# Nanobody variants against a Deinococcus alanine racemase

The target is alanine racemase from an unclassified Deinococcus, possibly a single domain of the enzyme.

Target sequence: APAHLRAHVPLTPVMTVQASVTHLHTVPAGETVSYGGLWRATRDTPVATVGIGYADGYPRNATGRAEVLVAGQRRPVLGRICMDQLMIDVTGLNVQPGDPVTLWTQRELTVTDVAAWGGTVEYEVLTGVGDRVERQMGETP

Starting nanobody: EVQLVESGGGLVQAGGSLRLSCVASGIIISNHTMAWYRQPPGNERDWVATIRRKLFFYADSVKGRFTVSRDNAKNTLYLQMNSLEPEDTATYYCWDFDTKIWGQGTLVTVSS

A model of the two together, with the target as the first chain:
Amino acid sequence: APAHLRAHVPLTPVMTVQASVTHLHTVPAGETVSYGGLWRATRDTPVATVGIGYADGYPRNATGRAEVLVAGQRRPVLGRICMDQLMIDVTGLNVQPGDPVTLWTQRELTVTDVAAWGGTVEYEVLTGVGDRVERQMGETP
Amino acid sequence: EVQLVESGGGLVQAGGSLRLSCVASGIIISNHTMAWYRQPPGNERDWVATIRRKLFFYADSVKGRFTVSRDNAKNTLYLQMNSLEPEDTATYYCWDFDTKIWGQGTLVTVSS
């Protein structure tokens, strides 16, 4: 890991990182949710749009592997991780815009999992999304 | 001048709820990384929650019980605290990472 992160990597990362649902819609059977048709619905599927993408530091290369927690359950990210959003299957869940979507925690869906899905290191995920918070925790008077 | 003014603290029974407010002036809070910290009596100041752009960060000790949010029209940061426990007793402070300014704090006391 780069020296800056190694000096500030919390001995126990104690944070949960969340984004918000921004939009809900039902994707009809046979349709897709993102450019390139990487995922196609096999049935009418309720899909939530989540307000985080690779421009926010979420690893682009996690496409096809990433999962999140929503309403207490692990759910796959559908299709391509986009610049400013990603989409999740919310079948069987009661989800509304503004609801939290957990990207990682200390114990489940860790930053190590996210880095692995993205083919990168924990430092890059933390720097892109959470580095400021972790550094400030160590430096706050 | 940048000012952060917290309010909403008080005495509450365990299991209860409170909502804290932090009214900001001299900054536009949507452009800043804003946080809540708390200082239990006789202890160090602990990080509670942060809002940065589209992301929300929580200490494990409060996840699922506390929610940070903001109202950009009112330039106000909020902390909704549910299922309060005696160990949540502390003075709660608003913090702006970008200007490095603290608010004055608001005391929350949770009785058992």

Numbering runs sequentially along each chain rather than following an antibody scheme. The target's site includes a strand from Met15 to Ala19, loops around Ile52 and Arg132, helical residues such as Val133 and Gln136, and the tail at Thr140 and Pro141. All structures and changes in binding are computed, and none is confirmed by measurement.

Each variant is built on the reference, the best design so far. Below, residues belong to the nanobody unless marked as the target's.

## Threonine in place of Ile28; arginine in place of Phe56, Phe97 and Asp98

The modelled interaction gets weaker, and no reliable pose emerges. In the reference, CDR2's Phe56 lies against target Gln18 and Ala19, while in CDR3 Phe97 meets target Gln136 and Asp98 forms a salt bridge with target Arg132. Reversing that charge may cause repulsion, but no change is isolated.

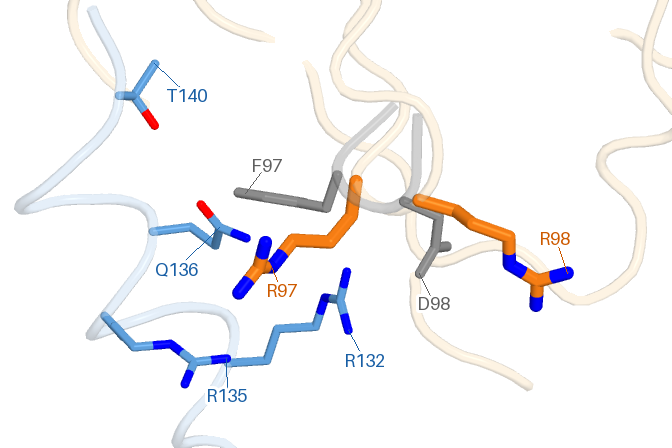
Arginines 97 and 98, laid onto the reference pose near target Arg132 and Gln136, with old side chains gray, new ones orange and target residues blue. The close-ups each come from a single predicted structure, whose polar contacts are dashed; the description keeps to bonds found in a majority of the models.

## Threonine in place of Ile28

Predicted binding is essentially unchanged, so Ile28 stays. Neither side chain at this CDR1 position makes lasting contact with the target, which points to the other changes for the previous loss.

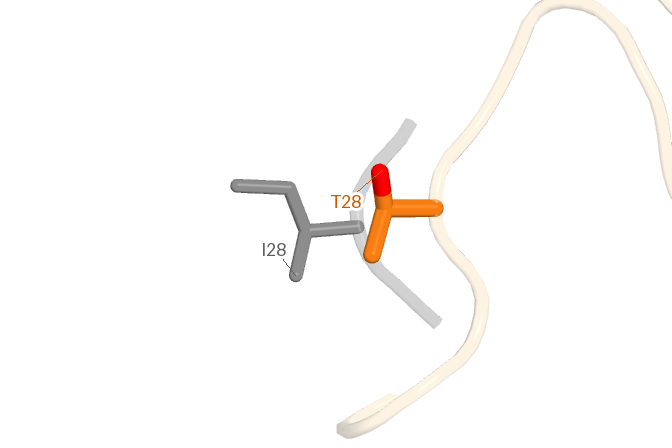
Threonine in place of Ile28, with no target residue close enough to draw.

## Arginine in place of Lys54, tryptophan of Phe57, threonine of Tyr58, tyrosine of Phe97

This set is expected to hurt, and its placement is uncertain. In the reference's CDR2, Lys54 pairs with target Asp56, and Phe57 sits among target Met15, Val17, Gly130 and Val133. Tryptophan might crowd that nonpolar patch, though any of the changes could contribute.

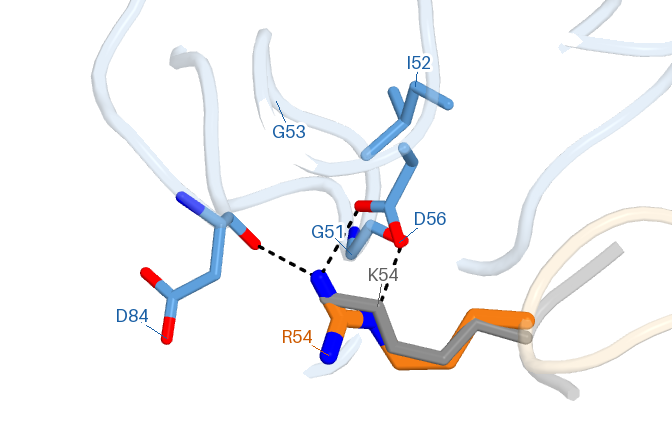
Arginine in place of Lys54, near target Gly51, Asp56 and Asp84.

## Glycine in place of Phe57

The modelled interaction weakens, with no dependable pose. Glycine removes the ring that covers the nonpolar patch and makes the backbone more flexible; either could be costly.

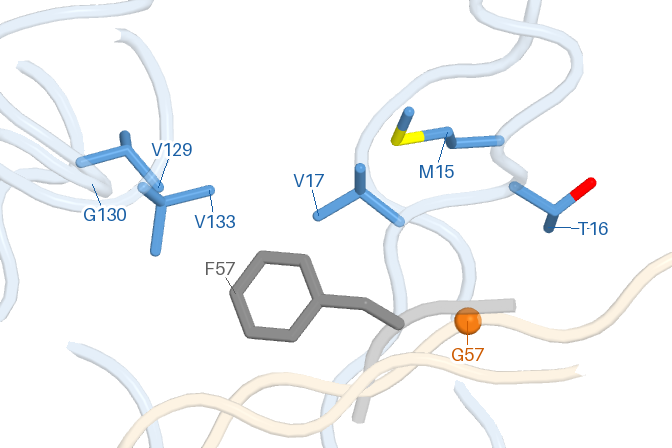
Glycine in place of Phe57, beside target Met15, Val17 and Val133.

## Glutamate in place of Phe97

The modelled interaction gets much stronger, and this variant becomes the reference. Where phenylalanine rested on target Gln136, glutamate only grazes it. In the framework, Tyr37 gains packing on target Pro141 but loses its hydrogen bond to target Thr140, which Arg45 now engages. Asp60 loses a backbone bond to target Val14.

An acid plausibly suits the polar surroundings near target Arg132, although its direct contacts do not explain so large a gain.

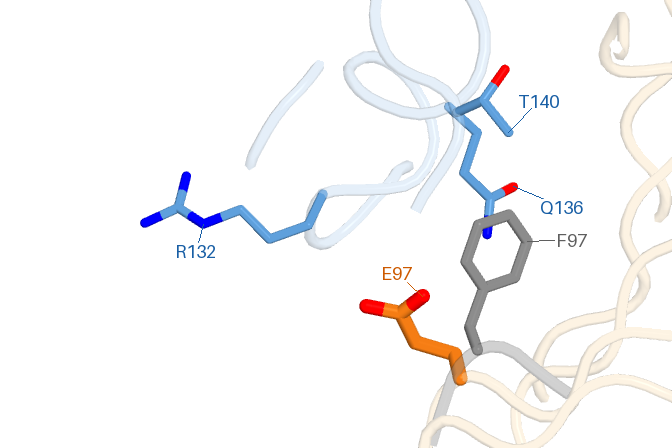
Glutamate in place of Phe97, near target Arg132, Gln136 and Thr140.

## Lysine in place of Arg52, asparagine of Phe56, threonine of Tyr58, leucine of Ala59

These CDR2 changes are expected to help, and all are carried into the new reference. Lys52 keeps the hydrogen bond to target Val129's backbone but gives up arginine's salt bridge with target Asp131. Asn56 and Thr58 preserve backbone pairing with target Gln18 and Thr16, which evidently needs no aromatic ring.

Leu59 packs against target Val14, which alanine hardly reached, and Asp60 regains its backbone bond there. Framework Trp47 adds packing on target Val133 and loses a hydrogen bond to target Gln136. Better nonpolar coverage may contribute, but no single change can be credited.

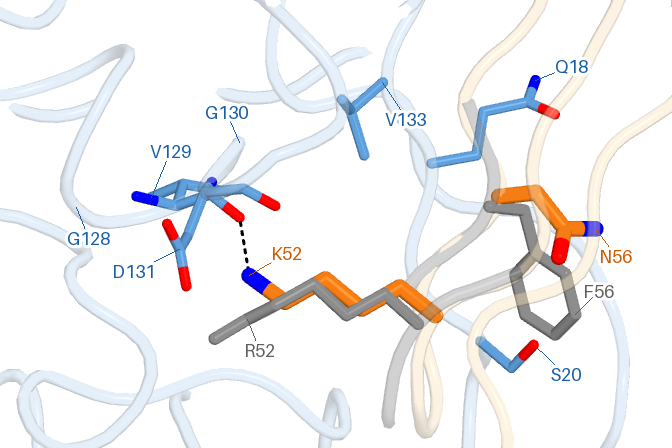
Lysine in place of Arg52 and asparagine in place of Phe56, near target Gln18, Val129 and Asp131.

## Asparagine in place of Phe57

Modelled binding becomes much weaker, without a convincing pose. The reference's ring also reaches target Val129, and a small polar amide is probably a poor substitute in such greasy surroundings.

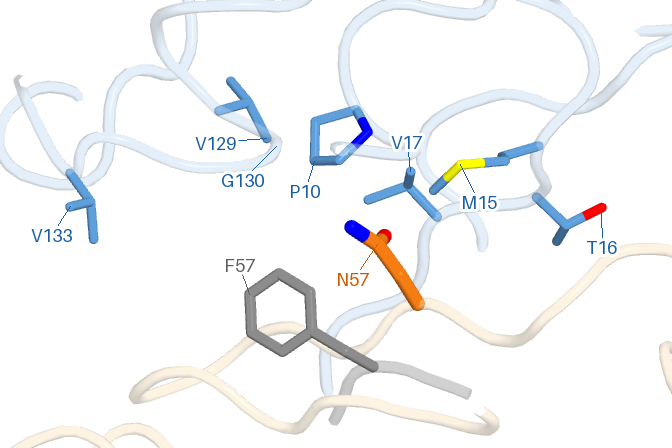
Asparagine in place of Phe57, near target Met15, Val17 and Val129.

## Phenylalanine in place of Glu97

Restoring the ring is expected to hurt greatly, and the pose becomes unreliable. In the current reference, Glu97 lies against target Arg132 and hydrogen-bonds to target Gln136. Phenylalanine's side chain cannot make that bond, consistent with a preference for glutamate here.

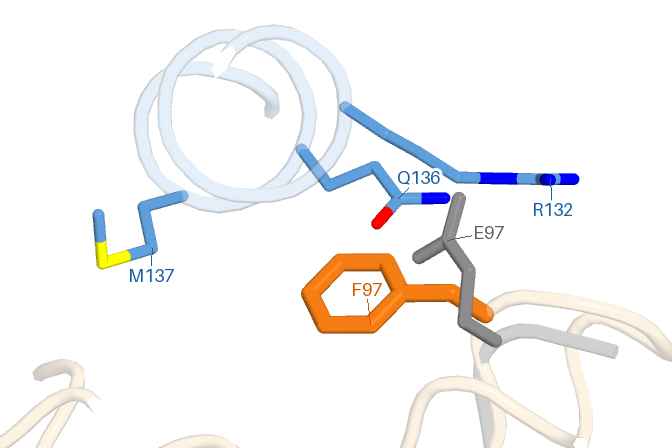
Phenylalanine in place of Glu97, near target Arg132, Gln136 and Met137.

## Leucine in place of Arg53

The modelled interaction holds about level, and Arg53 stays. This CDR2 arginine forms a salt bridge with target Asp56, whereas leucine finds no stable contact. The bridge apparently adds little, as is common for charge pairs exposed to water.

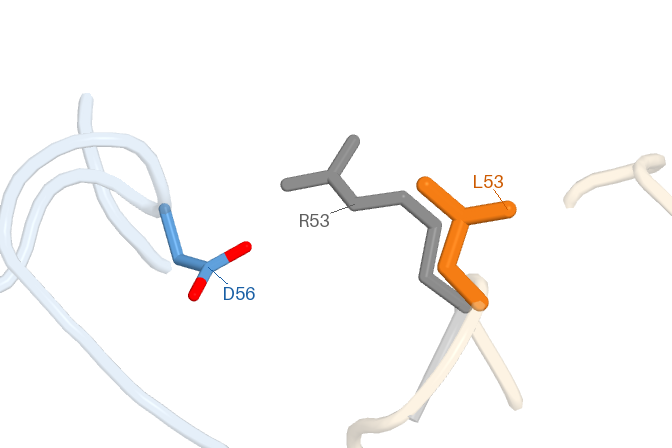
Leucine in place of Arg53, with target Asp56.

## Tyrosine in place of Phe57

One added hydroxyl makes the modelled interaction far weaker and leaves the pose unresolved. The nonpolar patch may offer it neither room nor a hydrogen-bond partner.

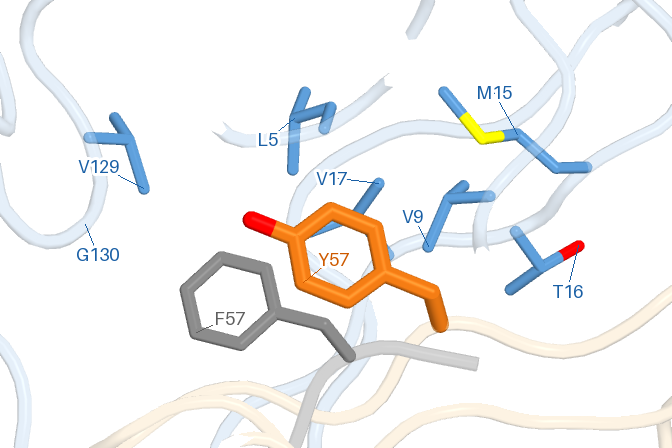
Tyrosine in place of Phe57, near target Met15, Val17 and Val129.

## Proline in place of Ala35

This change is expected to hurt badly, with no trustworthy pose. Ala35, at the end of CDR1, only brushes target Gln136, so lost contact explains little. Proline lacks a backbone NH and may distort the nanobody's own strand.

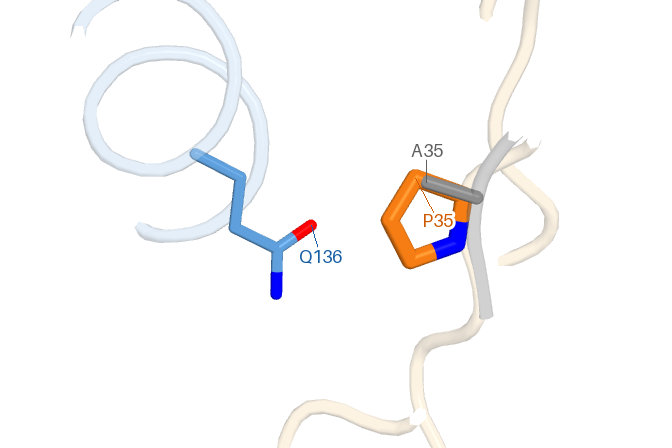
Proline in place of Ala35, near target Gln136.

## Arginine in place of Lys52, phenylalanine of Asn56, alanine of Leu59, arginine of Asp98

Predicted binding drops sharply, and placement is uncertain. The CDR2 changes restore starting residues, removing the leucine that covers target Val14. Asp98 now only skims target Arg132, but arginine there could still be repelled. These effects cannot be separated.

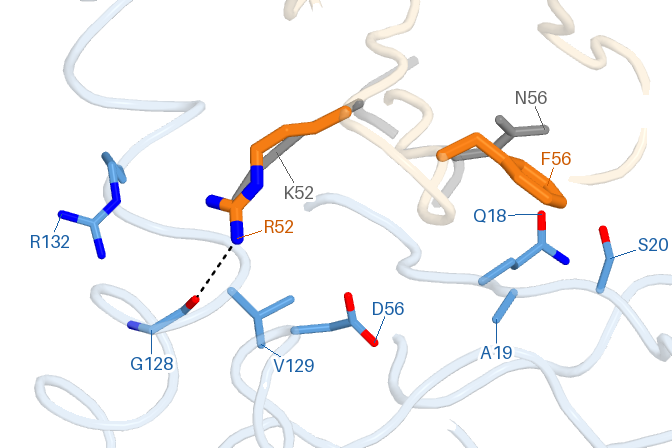
Arginine in place of Lys52 and phenylalanine in place of Asn56, near target Gln18 and Val129.

## Isoleucine in place of Thr33, tyrosine of Asn56, glycine of Thr58, glutamate of Asp98

The modelled interaction gets much weaker, with no settled pose. Isoleucine cannot reproduce the hydrogen bond from Thr33, in CDR1, to target Arg132, and glycine may loosen the strand pairing with target Thr16. Neither explanation is tested alone.

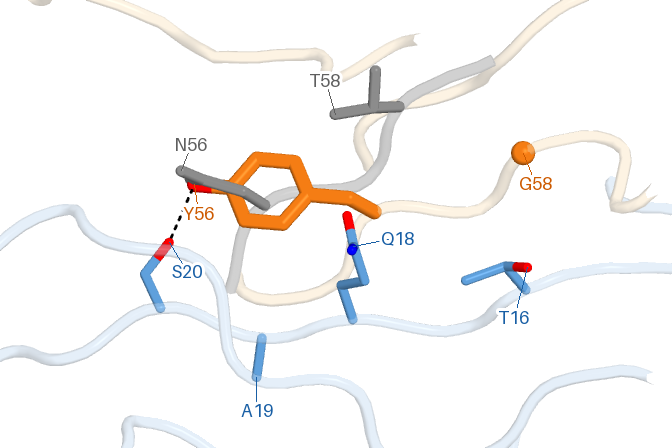
Tyrosine in place of Asn56 and glycine in place of Thr58, near target Thr16 and Gln18.

## Tryptophan in place of Thr58

Tryptophan is expected to hurt substantially and yields no credible pose. Threonine and the earlier tyrosine both pair with target Thr16 through the backbone, so an aromatic ring can be tolerated. The wider indole may not fit, but the contacts do not settle why.

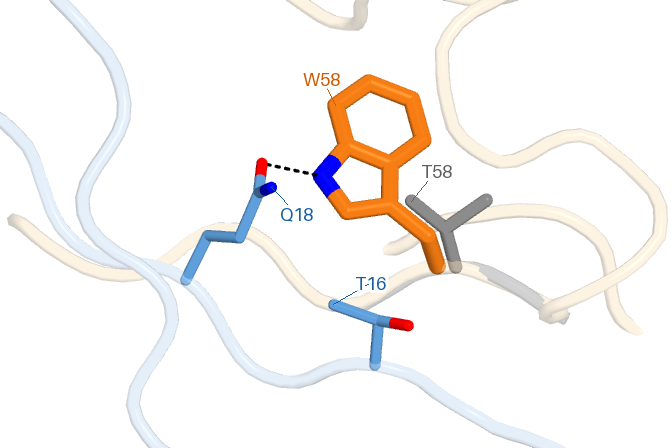
Tryptophan in place of Thr58, near target Thr16 and Gln18.

## Tyrosine in place of Lys54, isoleucine of Asn56, leucine of Phe57, glutamine of Trp95

The modelled interaction weakens greatly. Tyr54 keeps contact with target Gly51 and adds target Ser20 and Thr22, while Ile56 retains the backbone bond to target Gln18. Leu57, however, reaches only target Met15 and Val129.

In CDR3, Gln95 loses tryptophan's packing on target Pro141, and Tyr37 and Arg45 lose contacts with the target's tail. The new contacts apparently cannot offset these losses.

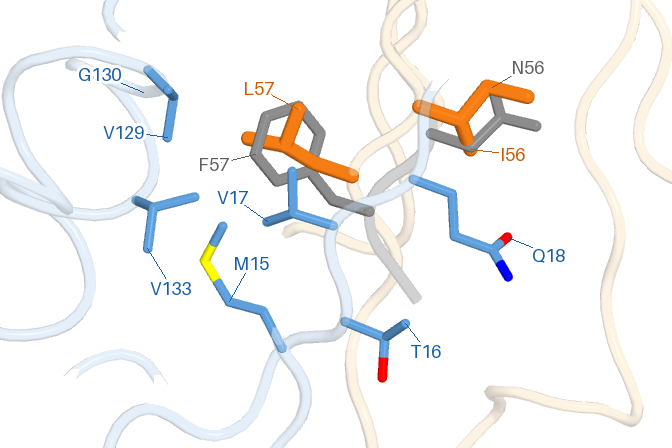
Leucine in place of Phe57 and isoleucine in place of Asn56, near target Met15, Gln18 and Val129.

## Glutamate in place of Trp95

Alone, this change is expected to hurt severely. Glutamate makes no lasting target contact, Tyr37 leaves target Pro141, and Arg45 releases target Thr140. As with glutamine, the pattern suggests that tryptophan's broad ring holds the target's tail against the framework.

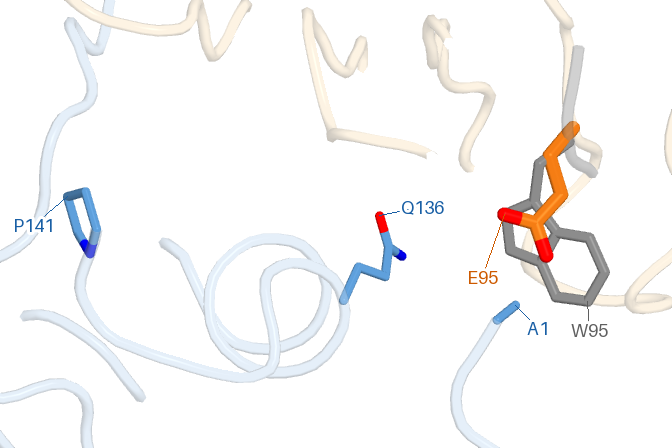
Glutamate in place of Trp95, near target Gln136 and Pro141.

## Arginine in place of Thr50, valine of Lys52, arginine of Lys54, serine of Phe57

Modelled binding is far weaker, and no clear pose forms. In the reference, CDR2's Thr50 touches target Val133 and hydrogen-bonds to target Gln136, where arginine may be too long. Valine cannot replace lysine's hydrogen bond, and serine removes the ring at 57. Their individual costs are unknown.

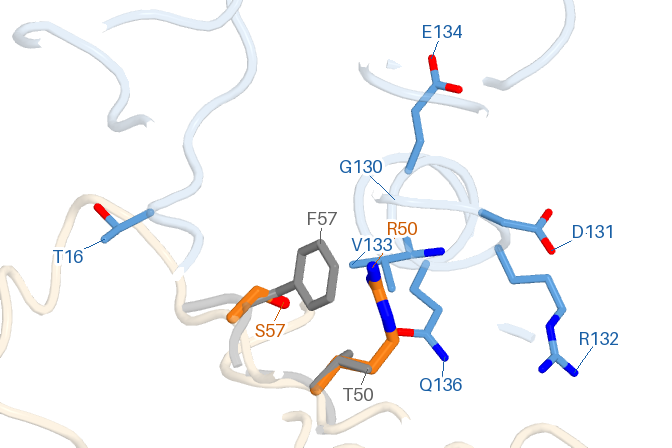
Serine in place of Phe57 and arginine in place of Thr50, laid onto the reference pose near target Gly130, Val133 and Gln136.

## Arginine in place of Lys52, glutamate of Leu55, isoleucine of Thr58, threonine of Asp98

The combination is expected to hurt heavily, and its pose is doubtful. Leu55 in CDR2 nestles against target Ala19 and Ile52. Burying a charge there is a plausible penalty, though the other changes may share responsibility.

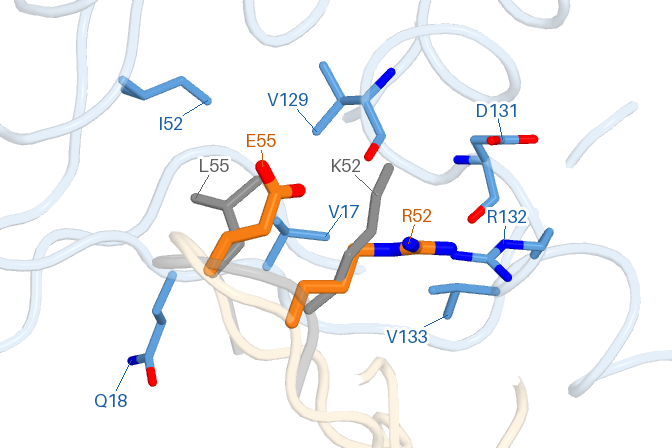
Arginine in place of Lys52 and glutamate in place of Leu55, laid onto the reference pose near target Ile52 and Val129.

## The final design and what the target wants

The best design carries Lys52, Asn56, Thr58, Leu59 and Glu97. Its modelled interaction is much stronger than the starting nanobody's, and its predicted interface is moderately confident.

Final nanobody: EVQLVESGGGLVQAGGSLRLSCVASGIIISNHTMAWYRQPPGNERDWVATIKRKLNFTLDSVKGRFTVSRDNAKNTLYLQMNSLEPEDTATYYCWDEDTKIWGQGTLVTVSS

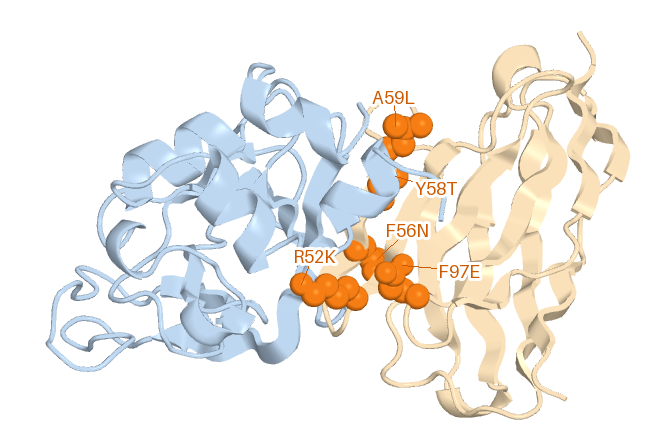
The final complex, with the target pale blue, the nanobody pale orange and side chains differing from the start as orange spheres.

The predictions favor phenylalanine at 57 on the patch around target Met15, Val17 and Val133, glutamate at 97 beside target Arg132 and Gln136, and tryptophan at 95 on target Pro141, supported by Tyr37, Arg45 and Trp102 along the tail.

They also favor backbone pairing from positions 56, 58 and 60 to target Gln18, Thr16 and Val14. Modest polar side chains at 56 and 58, flanked by leucines at 55 and 59, suit this arrangement, although the evidence comes from combined changes. Positions 28 and 53 tolerate the substitutions tried.

The models disfavor smaller or more polar residues at 57, phenylalanine at 97, glutamate at 95, tryptophan at 58 and proline at 35. Arginine at 98 is suspect, but is never tested alone.